# Reshaping an antibody interface on RuvA

A lysine just beyond a glycine-isoleucine-glycine loop was the landmark of this site on RuvA, a subunit of the Holliday junction branch migration complex from Aquificales. The binder was an antibody Fv. Every structure and binding outcome described here was computed, not measured.

Target: MLEFIEGEVIESTESFAIIFSAGFGIKLYTPYKIHLGKSRIYTYLTFKDETFKLFGFRTSKERDLFIKLTNINGIGVKHAFSILANLSVDEIINSIENQDISLLTSVPGIGKKTAHRIVLELKGKIDFEDEHLIKDVLEALKELGFEKSKALPVVREVIKNTSDIQNIIKYSLQKLTEKS

Starting antibody: VH: DVQLQESGPSLVKPSQTLSLTCSVTGDYGDDDLWSWIRKFPGNRLEYMGYVDNDGDTFYNPSLKSRISITRDTSKNQYYLDLNSVTTEDTATYYCANGREGYWGQGTLVTVSA VL: DIVLTQSPATLSVTPGNSVSLSCRASQSVGLALHWYQQKSHESPRLLIKYANQRDSGIPSRFRGRGRGTRFRLSINSVETEDFGMYFCQQIYGDLSTFGGGTKLEIK

Folding the sequences together gives this model.
Amino acid sequence: MLEFIEGEVIESTESFAIIFSAGFGIKLYTPYKIHLGKSRIYTYLTFKDETFKLFGFRTSKERDLFIKLTNINGIGVKHAFSILANLSVDEIINSIENQDISLLTSVPGIGKKTAHRIVLELKGKIDFEDEHLIKDVLEALKELGFEKSKALPVVREVIKNTSDIQNIIKYSLQKLTEKS
Amino acid sequence: DVQLQESGPSLVKPSQTLSLTCSVTGDYGDDDLWSWIRKFPGNRLEYMGYVDNDGDTFYNPSLKSRISITRDTSKNQYYLDLNSVTTEDTATYYCANGREGYWGQGTLVTVSA
Amino acid sequence: DIVLTQSPATLSVTPGNSVSLSCRASQSVGLALHWYQQKSHESPRLLIKYANQRDSGIPSRFRGRGRGTRFRLSINSVETEDFGMYFCQQIYGDLSTFGGGTKLEIK
């Protein structure tokens, strides 16, 4: 399976990019524009209806969410692309895990039934390694008296710079008590 | 394109039921919310409620048991019934496709003895 | 109820200049905000849906931006046909609400 392509993005629109790599110009269907120039694009190759399609994403998490979304009955590429174009990975995960139907329906093309199905099918099934770590940190902060919903943005920012759970808790506490 | 047109009486007496029809032409989406909105004298807008494609409804709590929104899919029409009207229900009534932001032309309904 | 507060209430502009209109929500509505133009005795005309998507046939001089609680409608190089009332609507939950409007007038 093709994990990513590294090369020079020479063309990009809201719906596709062309990356030049190893002498090949490779067209990738993307939910958003990708900056021109040197890039690594995470890929997902599909074969459906006698046609190959190569999808491209800025991060492996976005690609993995795309796959999870499109595997849901009634959820297609158009739905998944609209979600990824308009919500961050963190917003998508938080909406699903907190059952925030209204945030999902604020995305164009995502109605109530679609949003409920996404939450039903994916809640508790998003299994990124740092999501387990974030969950553990939030439980610890809850026991210290901090609401999970208020602590979550702080924890996500801290975890970008450290993977040690004791330090993540320490630095998150510092930020939460600064009231910034 | 979706087009919406309101029809019904322009004058209703207090304590009666105000009944309006919205006729819809064009394509009809699975997640569309078929809504009624009214504009009072003084230009304040109030969202009244909706009926969805499954026939499920939502009503503004301020209208509670006075409002009913129903539809007839065979005629591409949906309806507003507002019971026990008073002069304070005098407004321009719009039907609208709530998620897509398309409104009918509106119909003025006056509640007067 | 989610309260939408529009500012300014009235905005005077010379044609050819650019303006920005504000809509603020009392709580986050994500991207679920529409912008309308309404001229006297007309039904509302949809300009921008879902905060930033111009409706079909709307001139490129209209641009929406924002998410959450703060939204702006920009009109670059205002034309005489642009004068009128502008209002926002949130469609976040089941109960939609509307802003009080901004009147755009010639000066």
């Amino acid at each position: 399976m093709l994990e990513f392509i590294e090369g020079e993005v020479i063309e990009s629109t809201e719906s596709f990019a062309i990356i030049f790599s190893a002498g090949f110009g490779i067209k990738l269907y993307t939910p958003y524009k990708i900056h021109l120039g040197k890039s690594r694009i995470y890929t997902y190759l599909t074969f459906k209806d006698e046609t190959f399609k190569l999808f491209g994403f800025r991060t492996s998490k976005e690609r993995d969410l795309f796959i999870k979304l499109t595997n849901i009955n009634g959820i297609g590429v158009k739905h998944a692309f609209s979600i990824l174009a308009n919500l961050s990975v963190d917003e998508i995960i938080n909406s699903i895990e907190n059952q925030d139907i209204s945030l999902l329906t604020s995305v164009p093309g995502i109605g109530k039934k679609t949003a409920h199905r996404i939450v039903l099918e994916l809640k508790g099934k998003i299994d990124f390694e740092d999501e387990h770590l974030i969950k553990d940190v939030l439980e610890a902060l809850k026991e210290l008296g901090f609401e999970k919903s208020k602590a979550l943005p702080v924890v996500r920012e801290v975890i970008k710079n450290t993977s040690d759970i004791q330090n993540i808790i320490k630095y998150s506490l510092q930020k939460l008590t600064e009231k910034s | 394109d979706v087009q919406l047109q309101e029809s019904g009486p322009s004058l209703v007496k207090p304590s009666q039921t105000l009944s309006l029809t919205c006729s819809v032409t064009g394509d009809y989406g699975d997640d569309d919310l078929w809504s009624w909105i009214r504009k009072f004298p003084g230009n304040r807008l109030e969202y009244m409620g909706y009926v969805d494609n499954d026939g499920d409804t939502f009503y503004n709590p301020s209208l509670k048991s006075r409002i009913s929104i129903t539809r007839d899919t065979s005629k591409n029409q949906y309806y507003l019934d507002l019971n026990s009207v008073t002069t304070e229900d005098t407004a321009t009534y719009y039907c609208a496709n709530g998620r897509e932001g398309y409104w009918g032309q509106g119909t003025l309904v006056t509640v007067s003895a | 109820d989610i309260v939408l507060t529009q500012s300014p209430a009235t905005l005077s502009v010379t044609p050819g200049n650019s303006v920005s209109l504000s809509c603020r929500a009392s709580q986050s509505v994500g991207l679920a905000l529409h912008w309308y133009q309404q001229k006297s005795h007309e039904s509302p005309r949809l300009l921008i849906k879902y905060a930033n998507q111009r409706d079909s046939g709307i001139p490129s001089r209209f641009r929406g931006r924002g998410r959450g609680t703060r939204f702006r409608l920009s009109i670059n190089s205002v034309e005489t046909e642009d004068f009128g009332m502008y209002f926002c609507q949130q469609i976040y939950g089941d109960l939609s609400t509307f802003g009080g409007g901004t009147k755009l007038e010639i000066k």

Heavy-chain residues carry the prefix H:, light-chain residues L:, and target residues none; numbering is sequential along each chain. Each mutant was made from, and compared with, the best design so far, called the incumbent.

In the starting model, the heavy chain met the loop around G111 and the lysines K112 and K113, while the light chain lay along S102 to P108 and also reached N86, E91 and K112.

## L:Y92D

In CDR-L3, L:Y92 rested against S102. Replacing it with aspartate was predicted to destabilize the complex severely. No reliable pose emerged, but a carboxylate may have been unwelcome so near the target's D100.

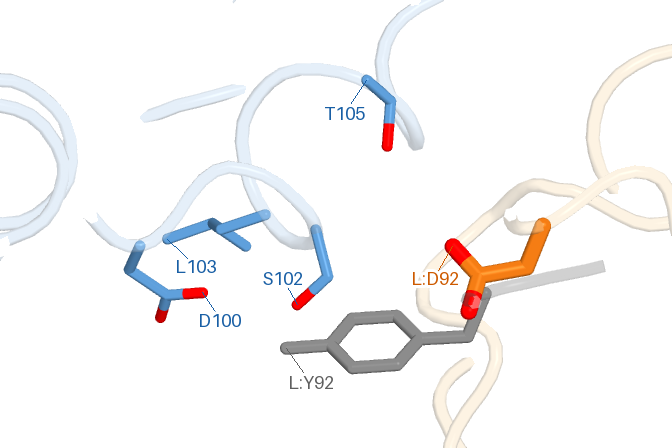
L:Y92D near target D100, S102, L103 and T105, with the old side chain gray, the new one orange and target residues blue. Each close-up shows one of several predicted models, with close polar atoms joined by dashes; the text goes by what most predictions agree on, which may be fewer bonds.

## H:D31A

H:D31, in CDR-H1, lay against G111 and hydrogen-bonded to its backbone. With alanine there, predicted binding was reduced, and the pose became uncertain. Aspartate suits the exposed backbone amides near the start of a helix, and a methyl group probably could not replace that anchor.

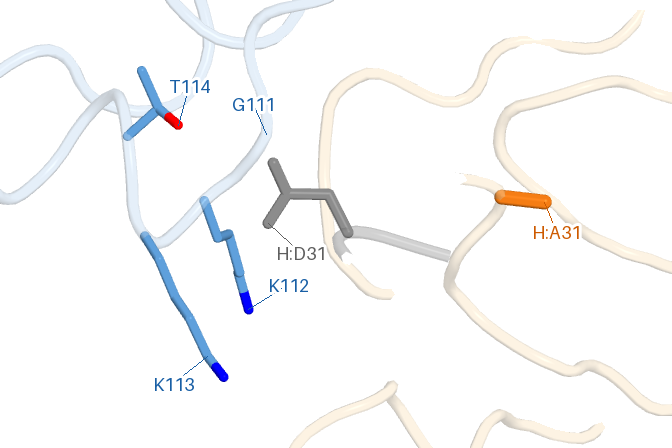
H:D31A laid onto the earlier pose, beside target G111, K112, K113 and T114.

## H:Y28S + L:G30Y

H:Y28 had no persistent target contact, and L:G30 only grazed L103 and S106. Changing them to serine and tyrosine was computed to be favorable, and this mutant became the incumbent. H:S28 made no lasting contact either, whereas L:Y30 settled against L103. Covering that leucine with a ring was a plausible benefit, although the two changes were not separated.

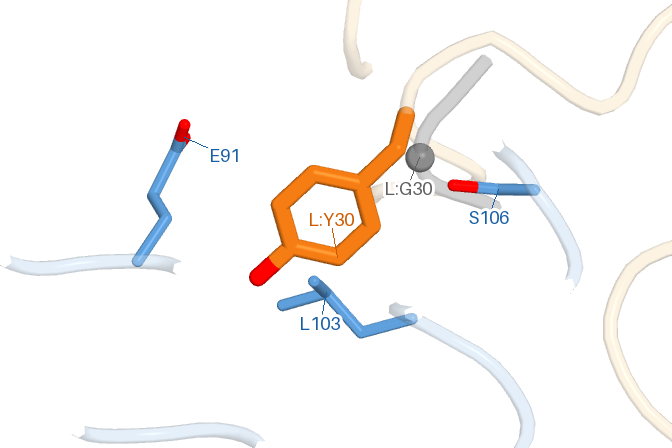
L:G30Y with target E91, L103 and S106.

## L:Y30V

Valine replaced the CDR-L1 tyrosine that now leaned on L103. Predicted binding was essentially unchanged, and the incumbent kept its tyrosine. Valine touched both L103 and S106, and L:Y92 also reached S106, so a compact, branched side chain apparently served about as well in this setting.

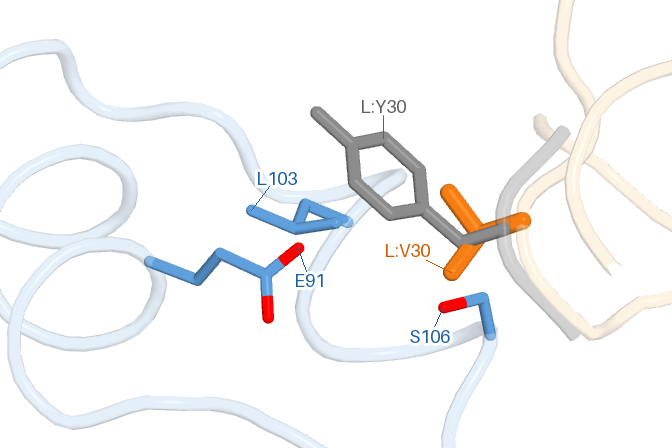
L:Y30V with target E91, L103 and S106.

## L:L31F

The neighbouring L:L31 contacted only N86. Phenylalanine in its place was predicted to stabilize the complex and was carried forward. The ring spanned N86, L87, S106 and V107, probably covering this partly nonpolar surface more fully. Elsewhere, H:D31 gained contact with I110, L:Y30 with E91 and L:Y92 with L103, while L:A32 and L:Y50 eased off S106 and L:Q53 left P108.

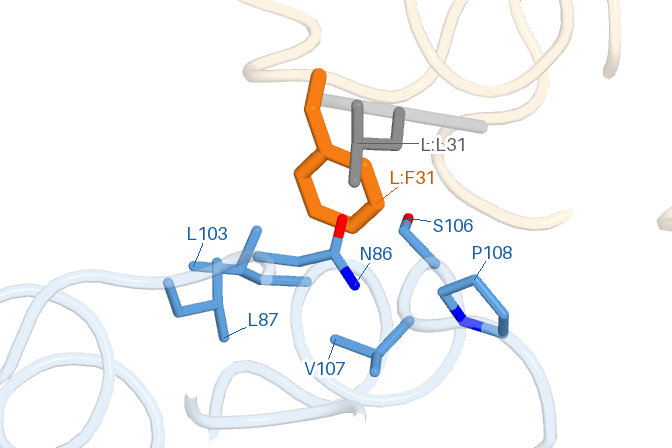
L:L31F among target N86, L87, L103, S106, V107 and P108.

## H:Y50F + L:Y50D + L:I91F

H:Y50 hydrogen-bonded to K112, L:Y50 sat against P108, and L:I91 brushed S106. Changing all three was expected to hurt badly, and the antibody could not be placed with confidence. Aromatic rings pair well with proline, so aspartate facing P108 was a reasonable suspect, but the other changes may have contributed.

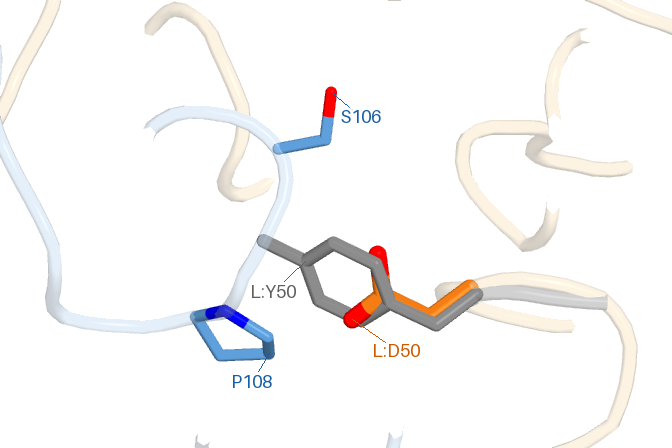
L:Y50D laid onto the earlier pose, beside target S106 and P108.

## L:Y30R + L:A32V + L:I91G

L:Y30 contacted E91 and L103, while L:A32 and L:I91 just reached S106. The mutant with arginine, valine and glycine at these positions was predicted to bind far more weakly. Without a dependable pose, the cause remained open; crowding at L:32 and a cavity at L:91 were both conceivable.

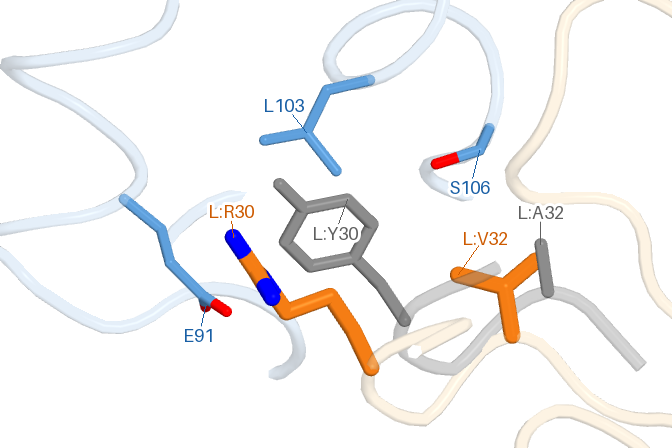
L:Y30R + L:A32V near target E91, L103 and S106.

## H:G98A + L:I91F

Bulk was added at H:G98, a CDR-H3 residue without a regular target partner, and at L:I91, on the fringe of S106. The pair was computed to be unfavorable. Neither new side chain engaged the target. L:A32 and L:Y50 regained S106, but the contacts of H:D31 with I110, L:Y30 with E91 and L:F31 with L87 disappeared, suggesting an indirect effect on how the loops sat.

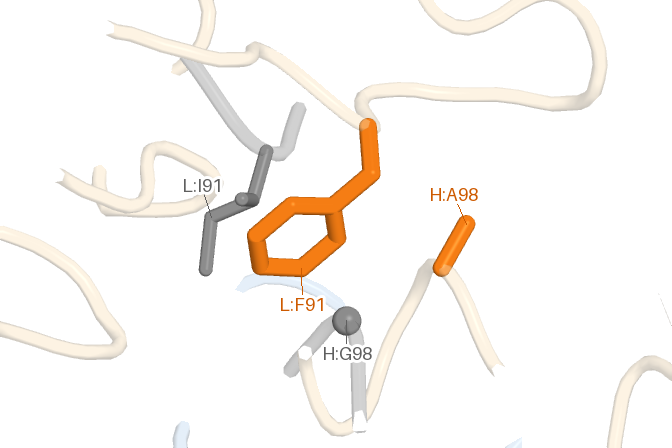
H:G98A + L:I91F, with no target residue close enough to draw.

## L:I91F

Here phenylalanine alone replaced the CDR-L3 isoleucine that skimmed S106. Predicted binding was reduced. The ring scarcely reached T105, and although H:D31 gained hydrogen bonds to T114 and the K113 backbone, the same contacts with I110, E91 and L87 were lost. Those losses therefore did not require H:G98A; the larger ring probably nudged the surrounding loops.

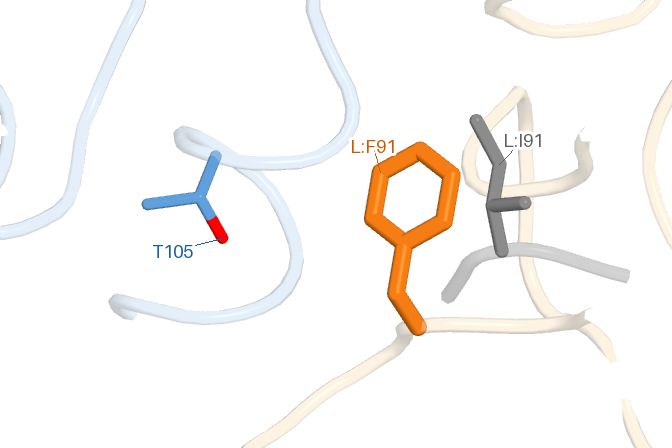
L:I91F beside target T105.

## L:F31L + L:A32G + L:S96T

L:F31 covered N86, L87, S106 and V107, L:A32 grazed S106, and L:S96 had no consistent contact. Substituting leucine, glycine and threonine was predicted to destabilize the complex. Leucine retained only N86, and gains elsewhere, including a hydrogen bond from the L:Y92 backbone to S102, evidently did not compensate. This agreed with the earlier preference for phenylalanine, without clearing the other changes.

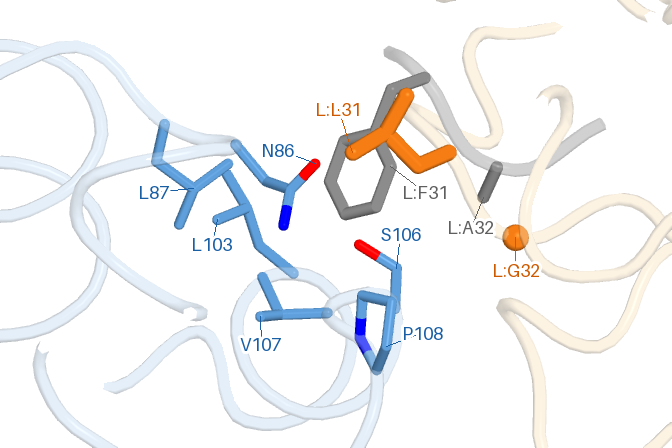
L:F31L + L:A32G among target N86, L87, L103, S106, V107 and P108.

## H:L33E + L:L33F + L:Y92S

Neither H:L33 nor L:L33 had a stable target contact, whereas L:Y92 by now hydrogen-bonded to D100 and lay against S102 and L103. With glutamate, phenylalanine and serine in their places, the antibody was predicted to bind more tightly, and it became the incumbent.

The pose shifted. H:E33 formed a salt bridge with K112, which lost its hydrogen bond to H:Y50, while H:D52 paired with K113 and H:D31 hydrogen-bonded to T114. L:F33 stayed off the target and L:S92 hardly touched S102. Better charge pairing with the lysines seemed the likeliest explanation, though no change was tested alone.

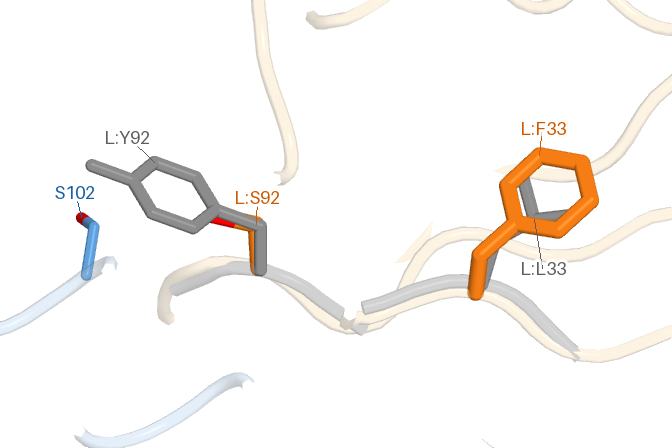
L:L33F + L:Y92S with target S102, the old binder laid onto the new pose.

## H:D54I

H:D54, in CDR-H2, lay along K113 and formed a salt bridge with it. The change to isoleucine was expected to hurt. Isoleucine still touched the lysine but could not pair with its charge, and the bridges from H:D52 and H:D56 vanished too, although H:Y50 regained K112. The aspartates seemed to hold K113 as a group.

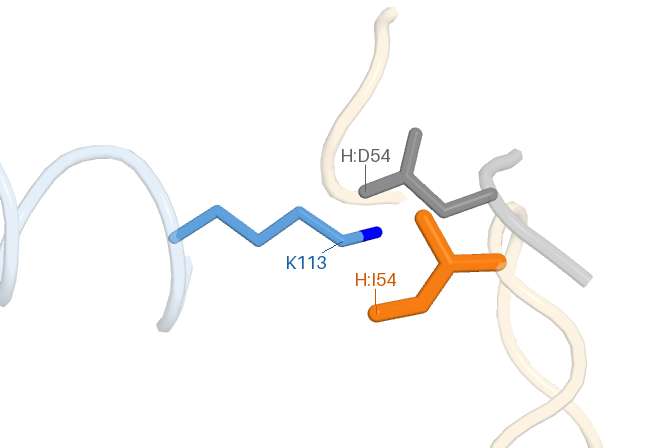
H:D54I beside target K113.

## H:D31W

H:D31 now hydrogen-bonded to the backbones of G111 and T114 and to the T114 side chain. Tryptophan there was computed to be unfavorable. Despite its size, it found no lasting contact. Together with the alanine result, this suggested a need for a short hydrogen-bond acceptor.

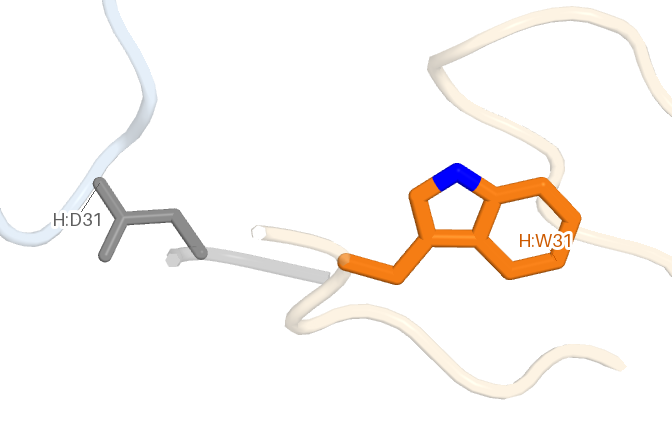
H:D31W, with the old binder laid onto the new pose and no target residue close enough to draw.

## H:S28Y + L:Y30G

These changes restored the starting residues at H:S28, which lacked a steady partner, and L:Y30, which now hydrogen-bonded to D100 and lay across D100, S102 and L103. The mutant was predicted to bind more weakly. Glycine merely brushed L103 and S106, and H:Y28 remained disengaged, pointing again to the light-chain tyrosine without isolating it.

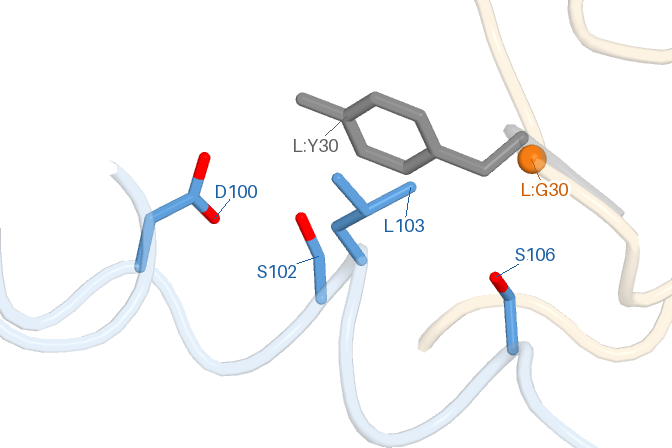
L:Y30G with target D100, S102, L103 and S106.

## L:Y30M

Methionine replaced the same tyrosine, with its hold on D100, S102 and L103. Predicted binding was sharply reduced. Methionine contacted L103 and S106 but left D100 and S102. The lost hydrogen bond and greater flexibility may both have mattered, though the contacts did not fully explain so large a drop. Valine had been tolerated earlier, before the tyrosine engaged D100.

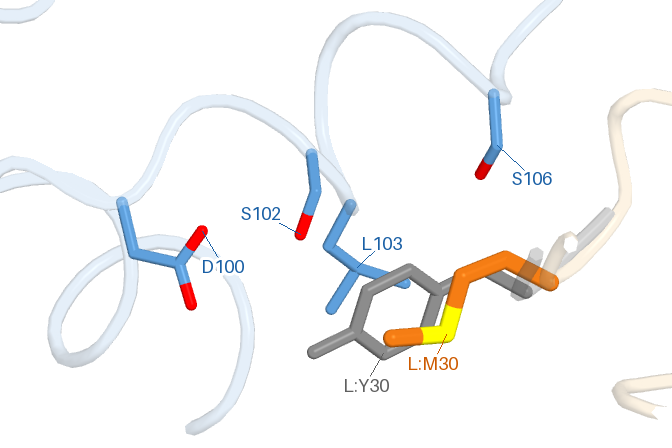
L:Y30M with target D100, S102, L103 and S106.

## What the predictions favored

The best design carried H:Y28S + H:L33E + L:G30Y + L:L31F + L:L33F + L:Y92S. It had a confidently modelled interface and was predicted to bind far more tightly than the starting antibody.

Its sequence: VH: DVQLQESGPSLVKPSQTLSLTCSVTGDSGDDDEWSWIRKFPGNRLEYMGYVDNDGDTFYNPSLKSRISITRDTSKNQYYLDLNSVTTEDTATYYCANGREGYWGQGTLVTVSA VL: DIVLTQSPATLSVTPGNSVSLSCRASQSVYFAFHWYQQKSHESPRLLIKYANQRDSGIPSRFRGRGRGTRFRLSINSVETEDFGMYFCQQISGDLSTFGGGTKLEIK

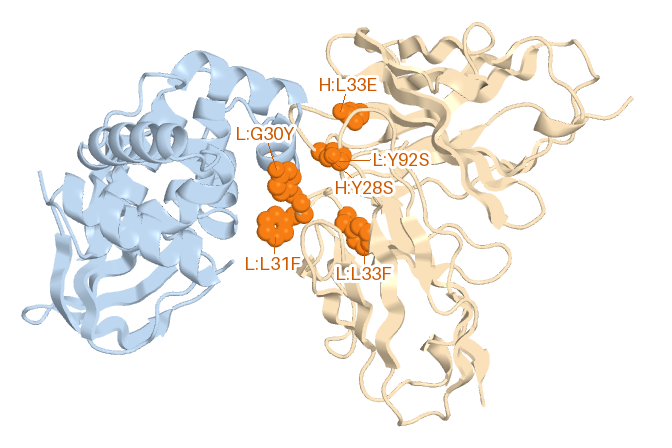
The final complex, with the target pale blue, the binder pale orange and side chains that differ from the start as orange spheres.

At the basic end of the site, the predictions favored carboxylates: H:E33 and L:D94 for K112, and H:D52, H:D54 and H:D56 around K113. They also favored a short acceptor, H:D31, at G111 and T114. H:R99 bonded to the backbones of T105 and I110, and framework L:R67 paired with E91, though neither arginine was varied.

Along the less polar stretch, the preference was for aromatic rings: L:Y30 over L103 with a hydrogen bond to D100, L:F31 against S106, and probably L:Y50 against P108. The changes to avoid, by these predictions, were nonpolar replacements for H:D31 or H:D54, aspartate at L:92, phenylalanine at L:91 and methionine at L:30.